Designing a nanobody against an ArsR family regulator

The target is an ArsR family transcriptional regulator from Pseudomonadota.

Target sequence: MMDMLSEEAVRMKERVEEASAFLKSLANPDRLLVACALVDGERSVRELEDLLGIRQPGLSQQLGALREAGLVVARKAGKQVFYRLADPRVETFITTMHALFCAPQAGRGGDGDGH

Starting nanobody, numbered sequentially along the chain: QVQLQESGGGLVQAGGSLTLSCAVSGLTDNLQAIGWFRQAPGKEREFVAAINLSDGITYYTDSVKGRFTISRDNAKNTVFLQMNSLKPEDTAVYYCAASLIKFVDPNIEVEDFDYWGQGTQVTVSS

Co-folded model of the target and the binder:
Amino acid sequence: MMDMLSEEAVRMKERVEEASAFLKSLANPDRLLVACALVDGERSVRELEDLLGIRQPGLSQQLGALREAGLVVARKAGKQVFYRLADPRVETFITTMHALFCAPQAGRGGDGDGH
Amino acid sequence: QVQLQESGGGLVQAGGSLTLSCAVSGLTDNLQAIGWFRQAPGKEREFVAAINLSDGITYYTDSVKGRFTISRDNAKNTVFLQMNSLKPEDTAVYYCAASLIKFVDPNIEVEDFDYWGQGTQVTVSS
């Protein structure tokens, strides 16, 4: 058990570090809202600002953080910058988070309701 | 951190050619574009050329079109600026820069770039 763990633990540690970095990049309410808004497609900075009510320069700072983490990509057309999700795991993550926090709270109000 | 190192600058006669190189190193995975800017004495830094890393599409400022070519060596993570038919007006410090933004037209500005090299002098004599 410990010998197998030492070899597989090295590979698992790398995966956990990657997953941790991914989670840290999204552990901000404004960044989560931006990611949610981009699930359905590309949006301009102005569209994101209008949709989410996040003021500048805060929105640009959060978009920059997502961009630097590789979770979104930006393209510039004229003076407008457009963003879309770049990492397919973000859509899966957002969908999962929606299921966890927006689903009915089964079993939480009762003792012995394992699940 | 991204590091950019220019080389290849120098003195050349009008009509001559130079090739500038930009070696890109460090945490480069999220870079979207590499470009060249230049700054002549007493002027602001201006866009010269850029290449998107994902699709290889290139953009040029109007004054260098047909004379300058930006290209990339994917194996060595190096971007080149081939400068032909040089004019005294091309005299400037040339900067390599890297961006986290992909470009779709030549409306490319200094503020769009996140990382900068130290610059290399190009002097074109009459």

Every structure and every verdict on binding here comes from a prediction, with nothing measured.

The first candidate changes D to L at position 105, in the nanobody's CDR3 loop. Think of this substitution as neutral for predicted binding. The aspartate rests against the target's A77 and hydrogen bonds to the backbone of G78. Leucine keeps the A77 contact but has no polar group for that bond. Meanwhile, the binder's N107 gains a backbone hydrogen bond to target K76, which may offset the loss. The starting design remains the parent, the one on which the next candidate is built.

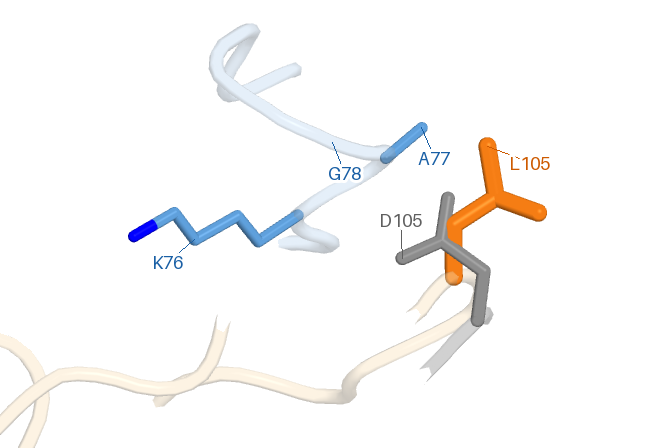
D to L at position 105, with the old side chain in gray, the new one in orange, and target residues K76, A77 and G78 in blue. These views use one predicted model apiece and draw its polar contacts as dashes; the text goes by what most predictions agree on, which may be fewer bonds.

Following a change from D to S at position 112, also in CDR3, the target is predicted to be bound less well than by the parent. D112 lies against the target's K76 and forms a salt bridge with it. Serine is shorter and uncharged, so losing that pairing is a likely cause, although the candidate cannot be placed reliably on the target. D112 stays.

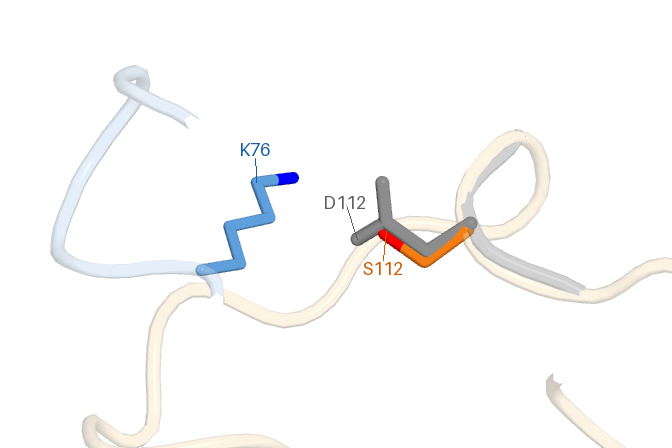
D to S at position 112 beside target K76, with the candidate laid onto the parent's pose.

What K to Y at position 102 produces is tighter predicted binding. Both residues hydrogen bond through their backbone to the backbone of the target's A74 and K76, and both lean on R75. Elsewhere, the binder's N107 loses a hydrogen bond to target G78, so no added contact explains the gain. Plausibly, an aromatic ring makes a better neighbor for the flat, positive end of R75 than a positive lysine does. This candidate becomes the parent.

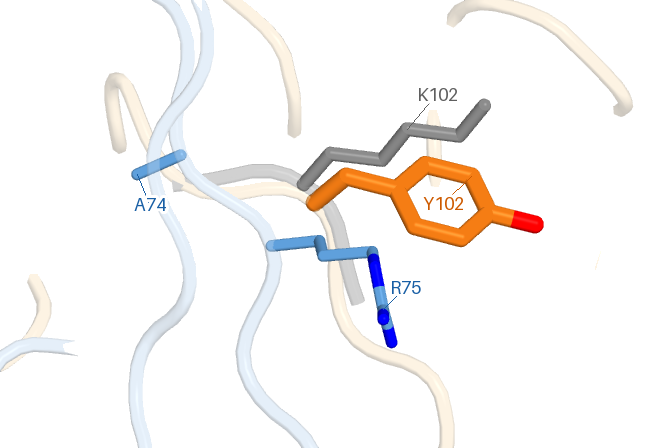
K to Y at position 102, with target A74 and R75.

The next candidate combines I to E at position 101 with E to Y at position 109, and predicted affinity falls sharply. In the parent, I101 nestles against the target strand from A74 to K76, while E109 forms salt bridges with the target's K76 and K79. The candidate has no dependable modelled position. Putting a charge into a close hydrophobic contact could be costly, as could taking an acid away from the lysines, and the effects cannot be separated. Neither substitution is kept.

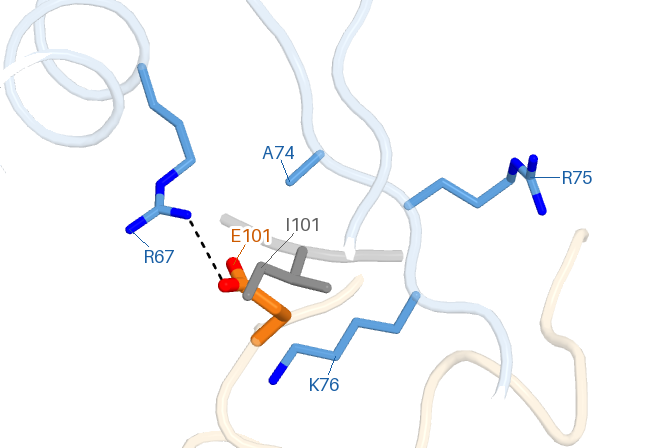
I to E at position 101, with target R67, A74, R75 and K76.

Think of N to V at position 107, together with E to H at position 109, as a downgrade to predicted binding. Valine preserves the asparagine's backbone hydrogen bond to target K76 and its contact with G78. Histidine, however, only grazes K76, and the glutamate's salt bridges to K76 and K79 are gone. That makes position 109 the likelier cause, though it is not changed alone. The parent stands.

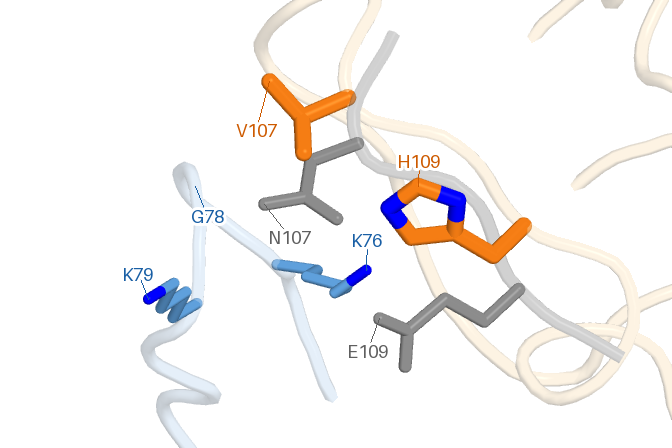
N to V at position 107 and E to H at position 109, with target K76, G78 and K79.

After N to R at position 30, in CDR1, the target is expected to be bound about as well as before. In this parent, N30 only skims the target from R67 to G70, where a helix gives way to a loop. The longer arginine settles against A69 and G70 and hydrogen bonds to the backbone of A69. These closer contacts bring no clear benefit, and the substitution is set aside.

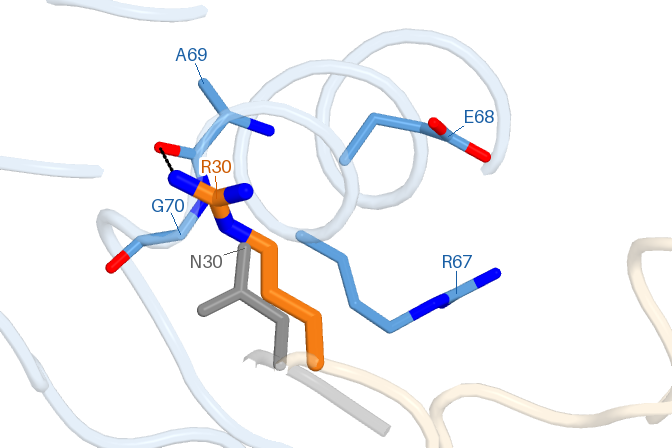
N to R at position 30, with target R67, E68, A69 and G70.

Pairing D to I at position 105 with Y to F at position 115 produces weaker predicted binding. Isoleucine stays against target A77 but gives up the hydrogen bond to G78. Phenylalanine lacks the hydroxyl that Y115 offers to target E68, and makes no lasting contact. The binder's V104 picks up a contact with target K76, apparently without making up the difference. The earlier tolerance for leucine at 105 casts some suspicion on F115, but isoleucine branches closer to the backbone and could carry its own cost. Both substitutions are dropped.

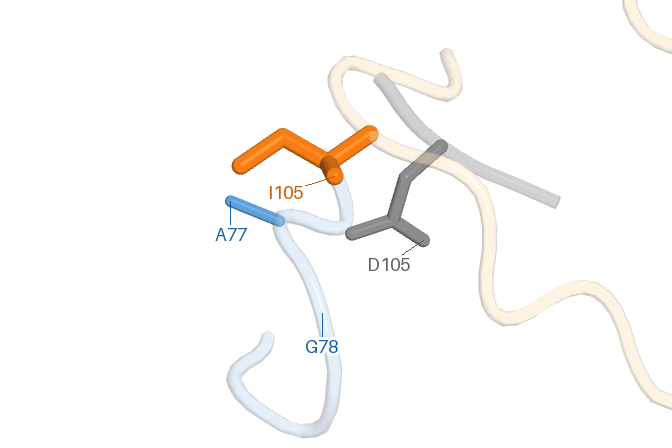
D to I at position 105, with target A77 and G78.

With D to E at position 114 and Y to R at position 115, predicted affinity is essentially flat. The longer acid at 114 keeps the salt bridge to target R67, and R115 replaces a hydrogen bond to target E68 with a salt bridge. The binder's N30 gains a hydrogen bond to the R67 backbone, while its D105 and N107 trade their earlier contacts with target G78 for backbone-to-backbone bonds. The charges are well matched, but the new arrangement seems merely equivalent, so the parent is unchanged.

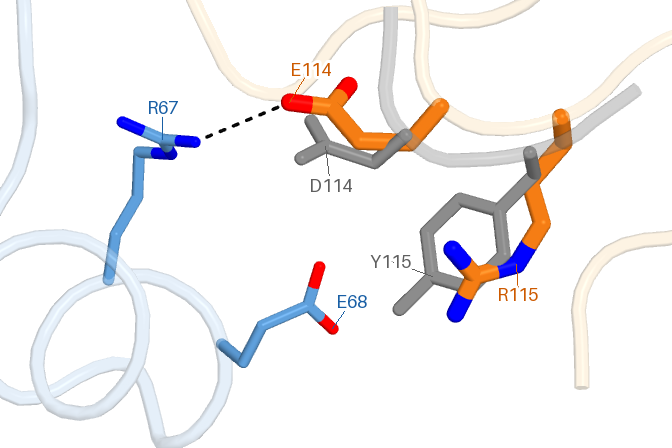
D to E at position 114 and Y to R at position 115, with target R67 and E68.

Think of D to S at position 29 as making no real difference to modelled binding. Neither residue at this CDR1 position holds a contact with the target, which probably explains why the charge can go without penalty. The parent keeps D29.

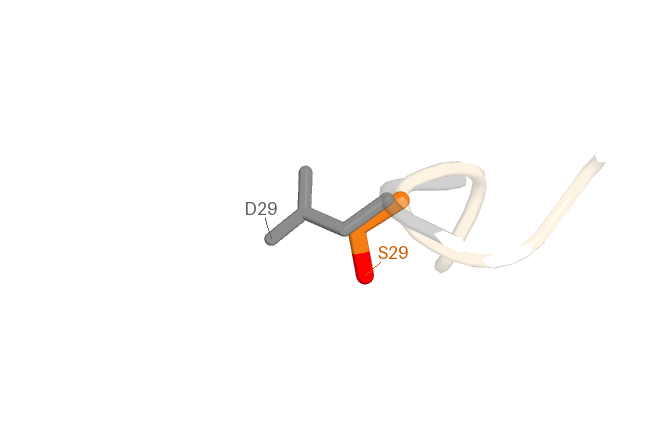
D to S at position 29, with no target residue close enough to be drawn.

Following Y to H at position 115, the target is predicted to be held about as well as by the parent. The tyrosine's hydrogen bond to target E68 gives way to a glancing contact from the smaller histidine. That bond therefore looks dispensable, and its loss alone is a poor explanation for the earlier result with F115. Y115 stays.

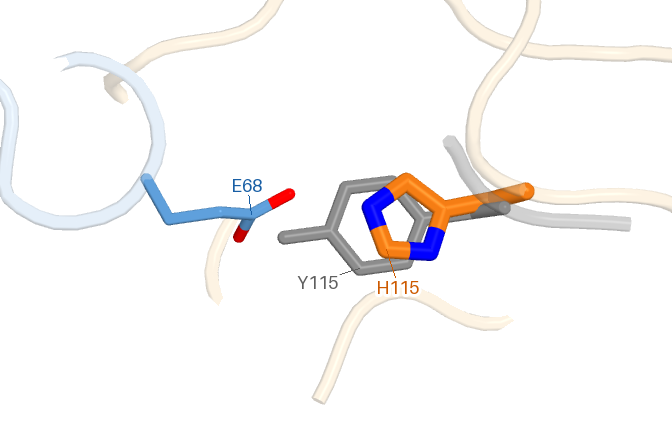
Y to H at position 115, with target E68.

What P to G at position 106 produces is stronger computed binding. Neither residue is in steady contact with the target, but the binder's nearby V104 now presses against target K76. Proline restricts the backbone and glycine frees it, so CDR3 may settle more comfortably along the target strand. That is only an inference, since the same V104 contact also appears in a candidate that fares worse. G106 joins Y102 in the new parent.

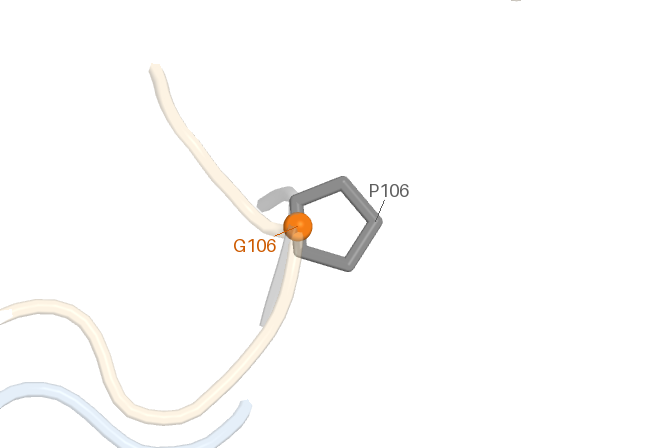
P to G at position 106, with no target residue near enough to be shown.

Changing Y to M at position 102 sends predicted affinity down. Methionine retains the backbone hydrogen bonds to target A74 and K76 and still touches R75, but the binder's V104 loses its side-by-side contact with K76. Tyrosine has now outperformed both a charged and an uncharged flexible side chain, which suggests that the ring offers something beyond the removal of lysine's charge. Y102 is retained.

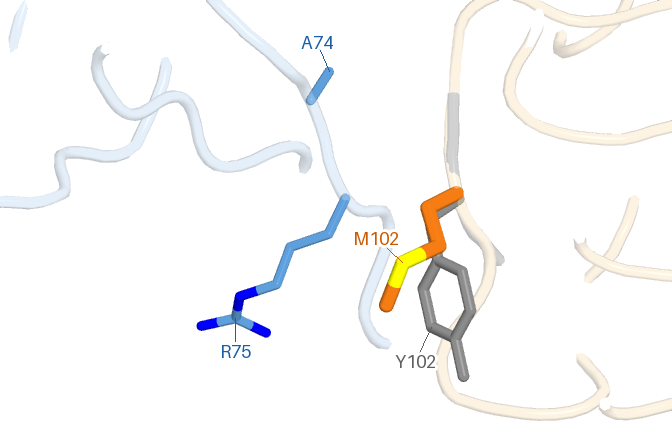
Y to M at position 102, with target A74 and R75.

Think of N to H at position 30, combined with D to W at position 112, as a major downgrade to predicted binding. In the current parent, N30 hydrogen bonds to the backbone of target E68, whereas histidine rests on G70. Tryptophan lies against the target's K76 and V81 but cannot replace the aspartate's salt bridge. The binder's E109 also loses its bridge to K76, and its D105 slips off target A77. Leaving K76 without these acidic partners is a likely cause, though H30 may contribute. Neither substitution goes forward.

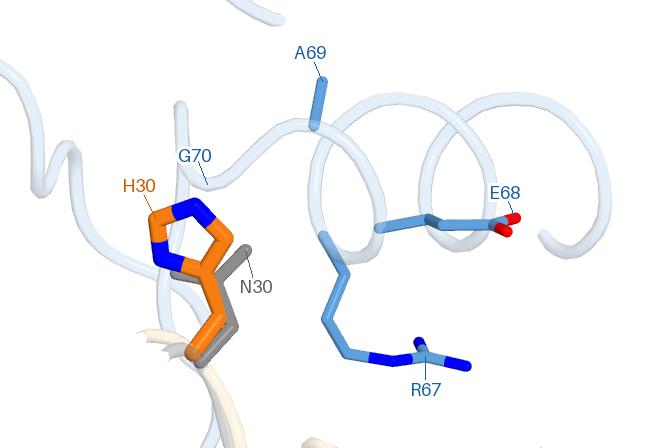
N to H at position 30, with target R67, E68, A69 and G70.

After D to Y at position 112 alone, the target is expected to be bound far more weakly than by the parent. No trustworthy bound arrangement emerges, so the new contacts are unknown. Like serine and tryptophan, tyrosine cannot form a salt bridge with target K76, and its bulk may add a further penalty. The parent keeps D112.

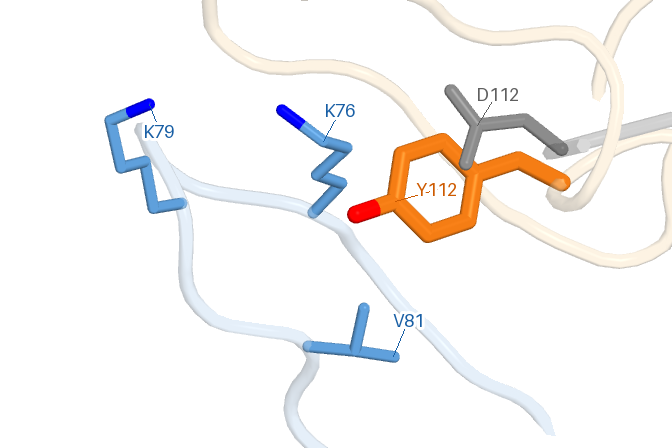
D to Y at position 112, with target K76, K79 and V81.

Together, N to R at position 30 and N to V at position 52 produce tighter predicted binding. Arginine keeps the hydrogen bond to the backbone of target E68, adds another to that of R67 and lies against G70, while the binder's D105 loses its contact with target A77. Arginine suits the exposed carbonyls at the end of a helix, yet it was neutral by itself on an earlier parent. Position 52, in CDR2, has no stable target contact before or after, so any effect there is presumably indirect. Neither substitution can take sole credit, and both are kept.

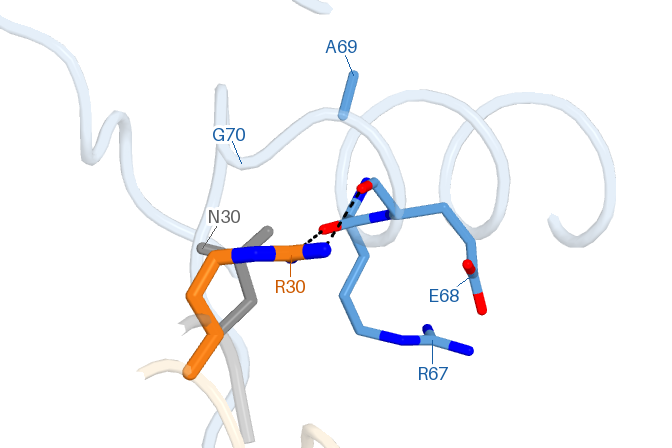
N to R at position 30, shown with target residues R67 through G70.

The best design overall carries R30, V52, Y102 and G106. It is predicted to bind far better than the starting nanobody, with moderate confidence in the modelled interface.

Final sequence: QVQLQESGGGLVQAGGSLTLSCAVSGLTDRLQAIGWFRQAPGKEREFVAAIVLSDGITYYTDSVKGRFTISRDNAKNTVFLQMNSLKPEDTAVYYCAASLIYFVDGNIEVEDFDYWGQGTQVTVSS

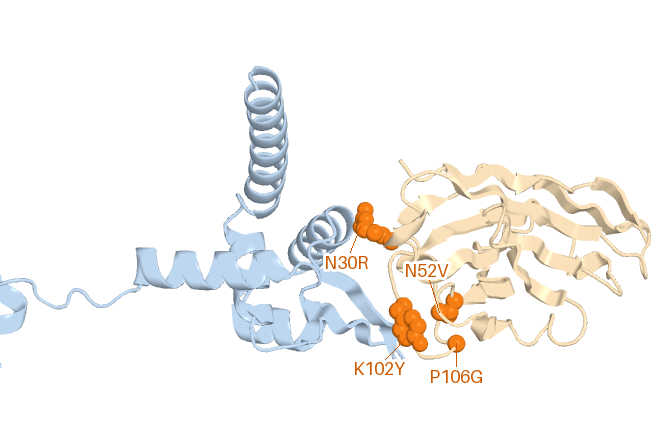
The whole final complex, with the target in pale blue, the binder in pale orange, and the side chains that differ from the start as orange spheres.

The predictions favor a binder that lays CDR3 along the target's strand from A74 to A77. Binder positions 102 and 104 supply backbone hydrogen bonds, the hydrophobic I101, F103 and V104 cover the strand, and L100 rests on the target's neighboring R67 and E68. Tyrosine is the best residue tried at 102, beside target R75, and glycine is preferred to proline at 106. Arginine at 30, reaching the end of the target helix, is favored in combination with valine at 52.

They also favor acids facing the target's positive residues: D112 against K76, E109 against K76 and K79, and either D or E at 114 against R67, though only acids are tried there. Binder positions 29, 105 and 115 tolerate some change, but I105 with F115 is disfavored, as is E101 with Y109. Above all, the predictions argue against replacing the acids around target K76 with uncharged side chains, especially a bulky aromatic at position 112.